The starting design is a nanobody (VHH) that sits across a helix and the neighbouring strands and loops of bovine GLIPR1-like protein 1, using all three CDRs and part of its framework.

Target sequence: PPKAPSITNDRFIEECLRLHNEARTNVSPPAADMKYMSWDEALAKTAEAWAKKCKFIHNSCSSKSFKCHPTFQYAGENLWLGPLTISAAKFAINMWYDERKFYDFNTRSCSQVCGHYTQVVWAYSYKVGCAVAVCPNLGSPDSALLVCNYAPAGNYPNMSPYTNGTPCSMCQGDTCENNLCRNKERDKSQRYPNWNPS

Starting nanobody: AVQLQASGGGFVQPGGSLRLSCAASGFTGRIRMSGWFRQAPGKEREFVSAILYASDITYYADSVKGRFTISRDNSKNTVYLQMNSLRAEDTATYYCAAVAASDDYGLPEFYWGQGTQVTVSS

Predicted starting complex, target first:
Amino acid sequence: PPKAPSITNDRFIEECLRLHNEARTNVSPPAADMKYMSWDEALAKTAEAWAKKCKFIHNSCSSKSFKCHPTFQYAGENLWLGPLTISAAKFAINMWYDERKFYDFNTRSCSQVCGHYTQVVWAYSYKVGCAVAVCPNLGSPDSALLVCNYAPAGNYPNMSPYTNGTPCSMCQGDTCENNLCRNKERDKSQRYPNWNPS
Amino acid sequence: AVQLQASGGGFVQPGGSLRLSCAASGFTGRIRMSGWFRQAPGKEREFVSAILYASDITYYADSVKGRFTISRDNSKNTVYLQMNSLRAEDTATYYCAAVAASDDYGLPEFYWGQGTQVTVSS
């Protein structure tokens, strides 16, 4: 049977980051303040621990101070259940982004479930960590559960996911790269060897 | 009960064509993605093609690009795979799959259809 990618696998990490940033670069209406999203080892460890429980329900840590991450107070979460495949991250993230068709930016309302999309394009959420687990008891024998955690958390009620405007016009001192606000200190990798969520 | 009924397989000579169908019934939520996968004897099941229902964006494995076309008929709740220029390496059991969201909590439903055999041989 196929195996889930490791959270330390460079190709998996790169694919998750590329897919998120492609979505964030290409939002409509355009975003003035979209931050580049970079990998966070602690979020990935949290996602892995949760995915391995094989429960299709949000992790309760996401709304408890510092329970999903040692230095970010709250974390967002997207879940995906589908066929185990080498391309699971591609399908999960693109399926989440596809919900943009249900989101009305002007009224901040969804005609169908669209909170996965709004989290993917939440400008303030600049760290992500994702994991995949094989979950034979969810849906079908070869089901994959993909979990992504985001920090700072997005999807606060009555807030737009980003500010409409000319790309990078509100980067607040960051540099602009591919319509995304970049900051070397914010975007750097950090290790969390003592973060061991259960 | 949820059913994904795959059909349209058969024997065909190299260079020939087949059209697979996958009819869906019994889902409680709206289908968000459907796809085709295949498994040849002794090999892992591999991705062939997928379609996202909100945007109609389509995806193809490199090995089938330009030869296979995925499409759907929303009125019949059916997804199709048009397979042209078939080759011996396309011989496999083809499975459809669908992912739907639940109305209440956004919980997806994910199911496989039963397979349909495609055999390409001279």

Numbering is sequential along each chain and follows no antibody scheme. CDR1 and CDR2 face the target helix from Lys90 to Phe102, where binder Arg32 forms a salt bridge with target Glu99, while CDR3 covers target Leu81 to Pro83. All structures and binding changes are computed predictions, not measurements. Each candidate is compared with its parent sequence, the best design so far, and all substitutions are in the binder.

Candidate 1 changes Met33 to Ala and Tyr53 to Trp. Met33 rests against target Phe91, while Tyr53 only grazes target Asp98. Predicted binding shows a large loss relative to the parent sequence. No reliable pose emerges; lost cover over target Phe91 is a plausible cause, though the two substitutions are not separated.

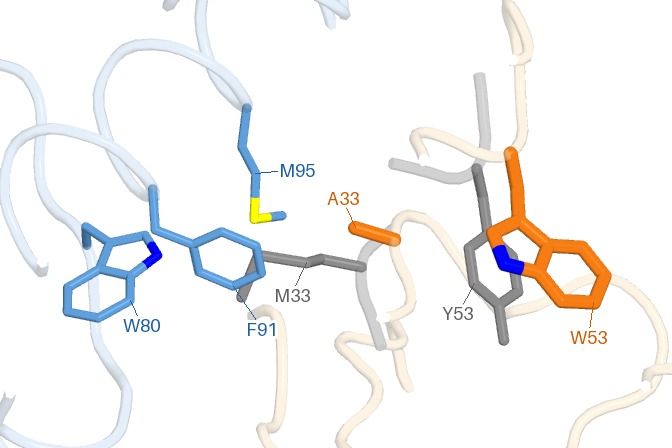
Met33 to Ala and Tyr53 to Trp are shown with target Trp80, Phe91 and Met95, with old side chains gray, new ones orange and target residues blue. The close-ups each come from a single predicted structure, whose polar contacts are dashed; the text counts only contacts that most of the models share.

Candidate 2 changes Arg30 to Tyr and Phe110 to Thr. Arg30 contacts target Gln112, and Phe110 lies over target Leu81, Gly82, Pro83 and Ser143. The variant is predicted to perform far worse than the parent sequence. Its placement is uncertain, perhaps because a small polar threonine cannot replace the broad aromatic face.

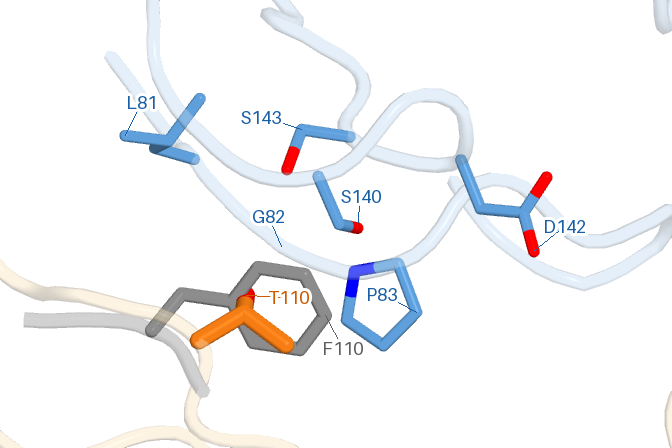
Phe110 to Thr is shown with target Leu81, Gly82, Pro83 and Ser143.

Candidate 3 changes Ser55 to Gly and Pro108 to Met. Ser55 hydrogen-bonds to target Asp98 through both backbone and side chain, and Pro108 meets target Phe56 and Leu81. Following these substitutions, the modelled complex shows greatly impaired binding. There is no dependable structure to inspect, but removing the serine hydroxyl may contribute.

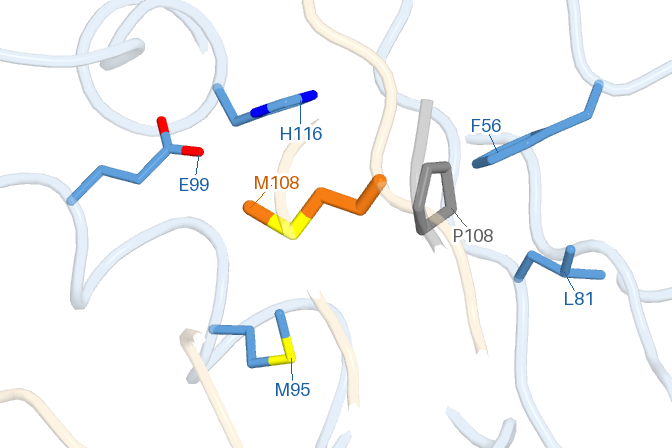
Pro108 to Met is shown with target Phe56, Leu81 and Met95.

Candidate 4 changes Ala50 to Leu, Ala54 to Trp and Val99 to Met. Ala50 brushes target Phe91, and Val99 contacts target Met95. Ala54 sits against target Lys101 and Phe102, its backbone hydrogen-bonded to target Asp98. The prediction reads as a large loss for binding. The pose is unresolved; all three side chains grow, so crowding is a reasonable guess.

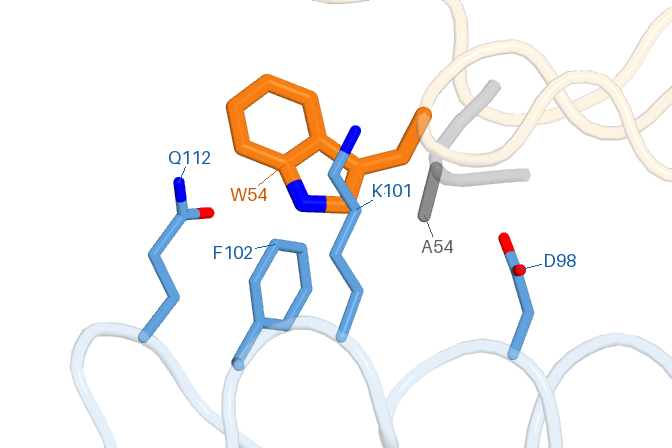
Ala54 to Trp is shown with target Asp98, Lys101 and Phe102.

Candidate 5 changes Val99, which touches target Met95, to Gln, and Pro108, which touches target Phe56 and Leu81, to Asp. Computed binding falls far below that of the parent sequence. No clear arrangement is found, possibly because an amide and a carboxylate are costly to bury against this nonpolar surface.

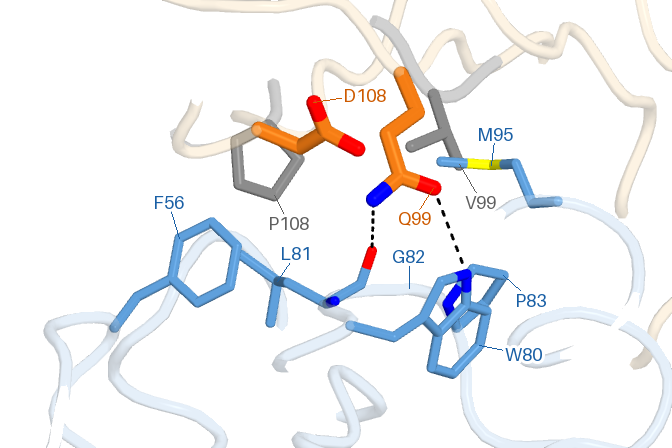
Val99 to Gln and Pro108 to Asp are shown with target Phe56, Trp80, Leu81 and Met95.

Candidate 6 changes Met33, beside target Phe91, to Leu, and Val99, beside target Met95, to Ile. The variant is predicted to perform better and becomes the parent sequence. Leu33 now touches both of those target residues, and Ile99 reaches target Trp80 and Pro83 as well as Met95. Together, the branched side chains appear to fill this hydrophobic patch more completely.

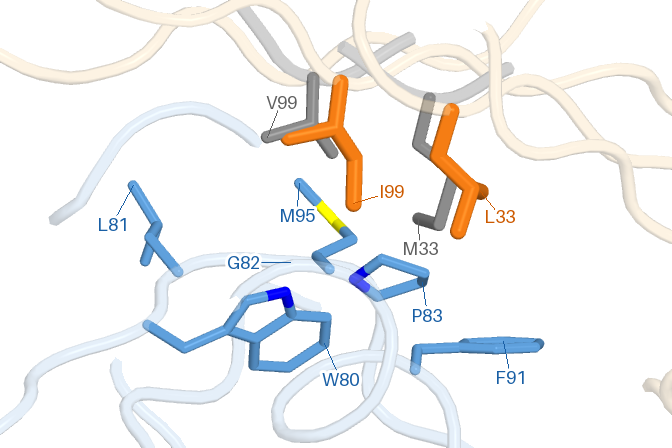
Val99 to Ile and Met33 to Leu are shown with target Trp80, Pro83, Phe91 and Met95.

Candidate 7 changes Leu33 to Tyr, Ile57 to Trp and Ile99 to Gln. Leu33 and Ile99 hold the patch just described, while Ile57 skims target Arg100. With these substitutions, the complex shows severely impaired predicted binding. The pose shifts: Tyr33 and Gln99 hydrogen-bond to target Asp142, Gln99 also bonds to the target Leu81 backbone, and Trp57 meets target Lys90 and Phe91. The new hydrogen bonds apparently do not make up for disturbed nonpolar packing.

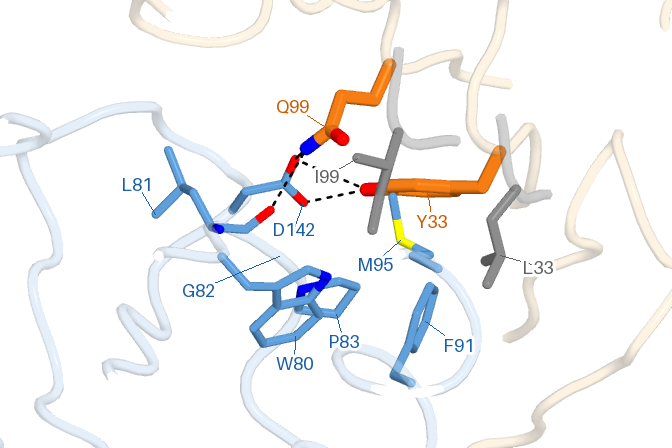
Ile99 to Gln and Leu33 to Tyr are shown with target Leu81, Phe91, Met95 and Asp142.

Candidate 8 changes Ile99 to Val, Leu107 to Ala and Pro108 to Leu. Ile99 contacts target Trp80, Pro83 and Met95, and the other two contact target Phe56. The set amounts to a large predicted loss for binding. Leu108 touches target Phe56 and Met95, but Val99 keeps only target Met95, Ala107 hardly reaches target Phe56, and binder Leu33 leaves target Phe91. The two shortened side chains may leave the patch underfilled.

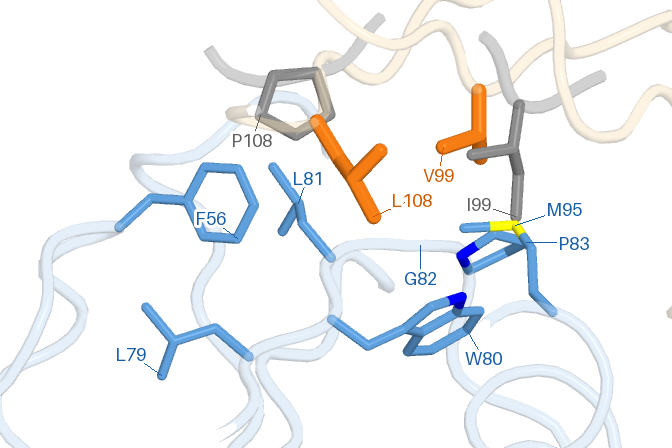
Ile99 to Val and Pro108 to Leu are shown with target Phe56, Trp80, Pro83 and Met95.

Candidate 9 changes Leu107 to Ile and Pro108 to Leu, both at positions touching target Phe56. The result is a gain in predicted binding, and this becomes the parent sequence. Leu108 spans target Phe56, Trp80 and Leu81, while Ile107 makes only slight contact. The longer reach of Leu108 may explain the gain, and its presence here suggests that candidate 8 suffers from its other substitutions.

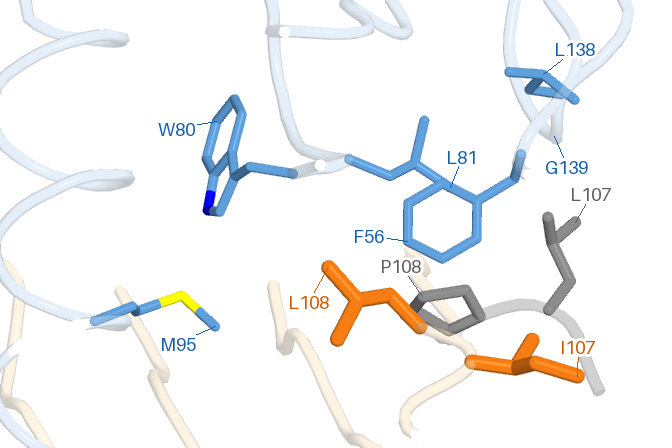
Pro108 to Leu and Leu107 to Ile are shown with target Phe56, Trp80 and Leu81.

Candidate 10 changes Arg30, which lies against target Gln112, to Asn, and Ile57, which skims target Arg100, to Thr. The variant is predicted to perform on par with the parent sequence and is not kept. Both new residues make only marginal contact with the same partners, suggesting that neither original side chain is essential.

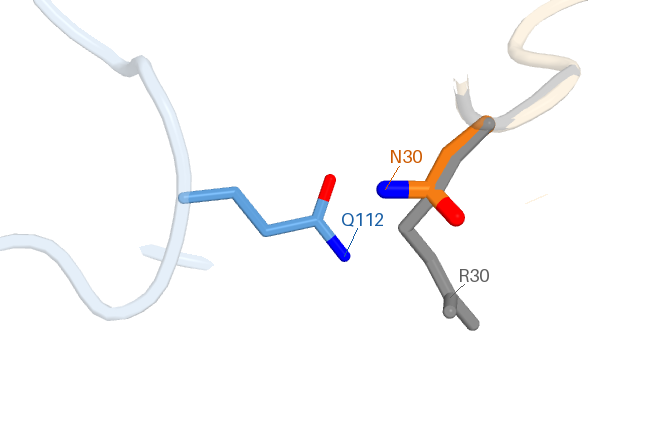
Arg30 to Asn is shown with target Gln112.

Candidate 11 changes Tyr53 to Trp and Asp56 to Gly. Tyr53 grazes target Asp98, and Asp56 has no consistent partner. Following these substitutions, modelled binding is essentially unchanged, and the parent sequence stays. Trp53 also only grazes target Asp98, so both positions seem peripheral.

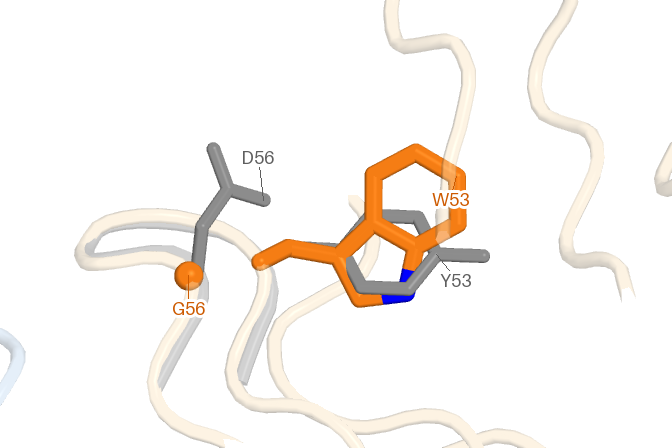
Tyr53 to Trp and Asp56 to Gly are shown, with no target residue close enough to draw.

Candidate 12 changes Gly29 to Ser, Arg30 to Asn and Asp103 to Tyr. Gly29 has no stable contact, Arg30 meets target Gln112, and Asp103 brushes target Gln112 and Val113. The prediction is probably a loss for binding, and the parent sequence stays. Asn30 hydrogen-bonds to target Gln112, Tyr103 leans on that same residue, and Ser29 remains unengaged. These contacts do not explain a loss.

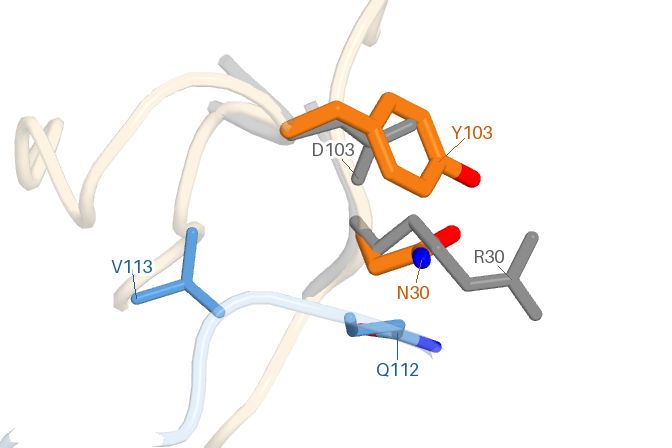
Asp103 to Tyr and Arg30 to Asn are shown with target Gln112 and Val113.

Candidate 13 changes Arg30, against target Gln112, to Asn, and Tyr53, at the edge of target Asp98, to Trp. Computed binding is about level with the parent sequence, which is retained. Asn30 hydrogen-bonds to target Gln112 and Trp53 makes no lasting contact. Binder Ala54 loses its backbone bond to target Asp98, so gains and losses may cancel.

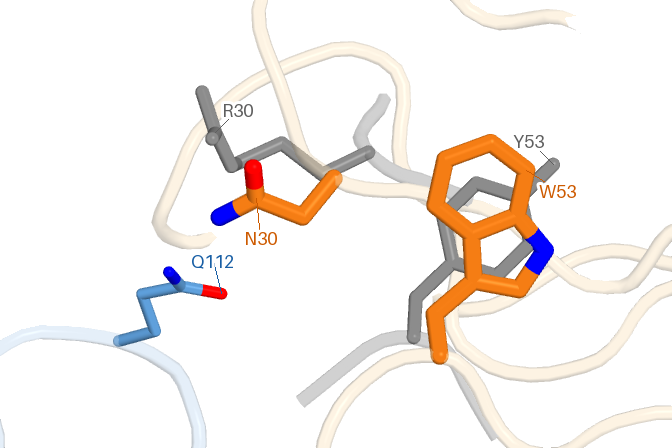
Arg30 to Asn and Tyr53 to Trp are shown with target Gln112.

Candidate 14 changes Arg30 to Asn, Tyr53 to Trp and Ile57 to Thr. Arg30 contacts target Gln112, while the others lightly touch target Asp98 and Arg100, respectively. The variant is predicted to perform slightly better than the parent sequence and replaces it. Asn30 hydrogen-bonds to target Gln112 and binder Trp112 to target Ser140, while Trp53 and Thr57 make little or no contact. Candidates 10 and 13 carry pairs of these substitutions without benefit, so the small gain may depend on the combination.

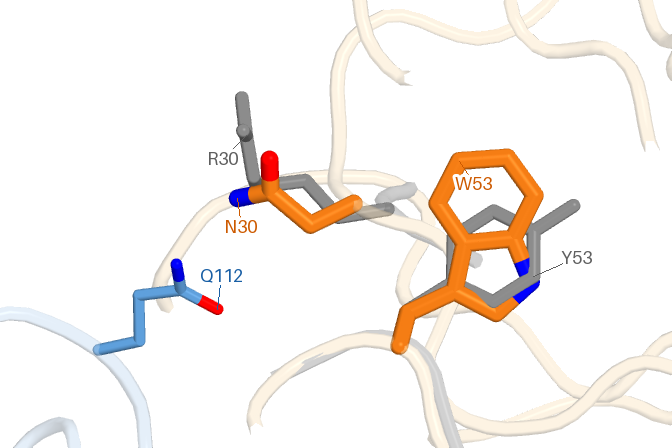
Arg30 to Asn and Tyr53 to Trp, two of the three substitutions, are shown with target Gln112.

Candidate 14 is the best design overall, with a confidently modelled interface and far better predicted binding than the start. It carries Asn30, Leu33, Trp53, Thr57, Ile99, Ile107 and Leu108.

Final nanobody: AVQLQASGGGFVQPGGSLRLSCAASGFTGNIRLSGWFRQAPGKEREFVSAILWASDTTYYADSVKGRFTISRDNSKNTVYLQMNSLRAEDTATYYCAAIAASDDYGILEFYWGQGTQVTVSS

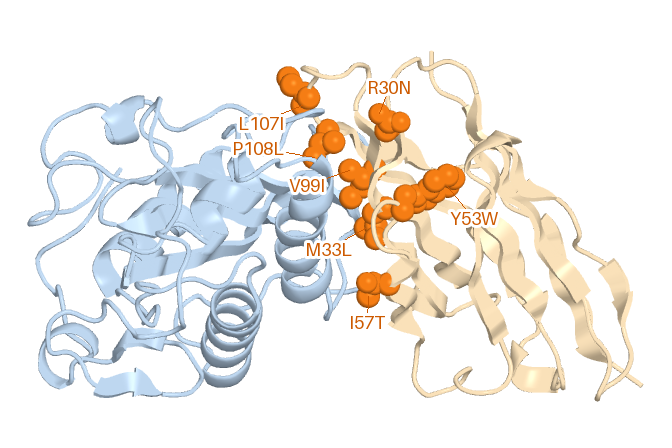
The whole final complex is shown with the target pale blue, the binder pale orange and side chains that differ from the start as orange spheres.

The predictions favor a binder that covers target Phe56, Trp80 to Pro83, Phe91 and Met95 with well-fitted nonpolar groups: branched aliphatic residues at binder positions 33, 99, 107 and 108, alongside the retained aromatics Phe37, Phe47, Phe110 and Trp112. The favored designs also keep polar anchors, with binder Arg32 paired to target Glu99, Ala54 and Ser55 to target Asp98, and Tyr59 to target Asn94. Binder positions 30, 53, 56 and 57 tolerate some change. The predictions disfavor combinations that shrink residues 33, 107 or 110, put polar groups at 33, 99 or 108, enlarge Ala50 and Ala54, or remove the Ser55 hydroxyl, although none of these changes is tested alone.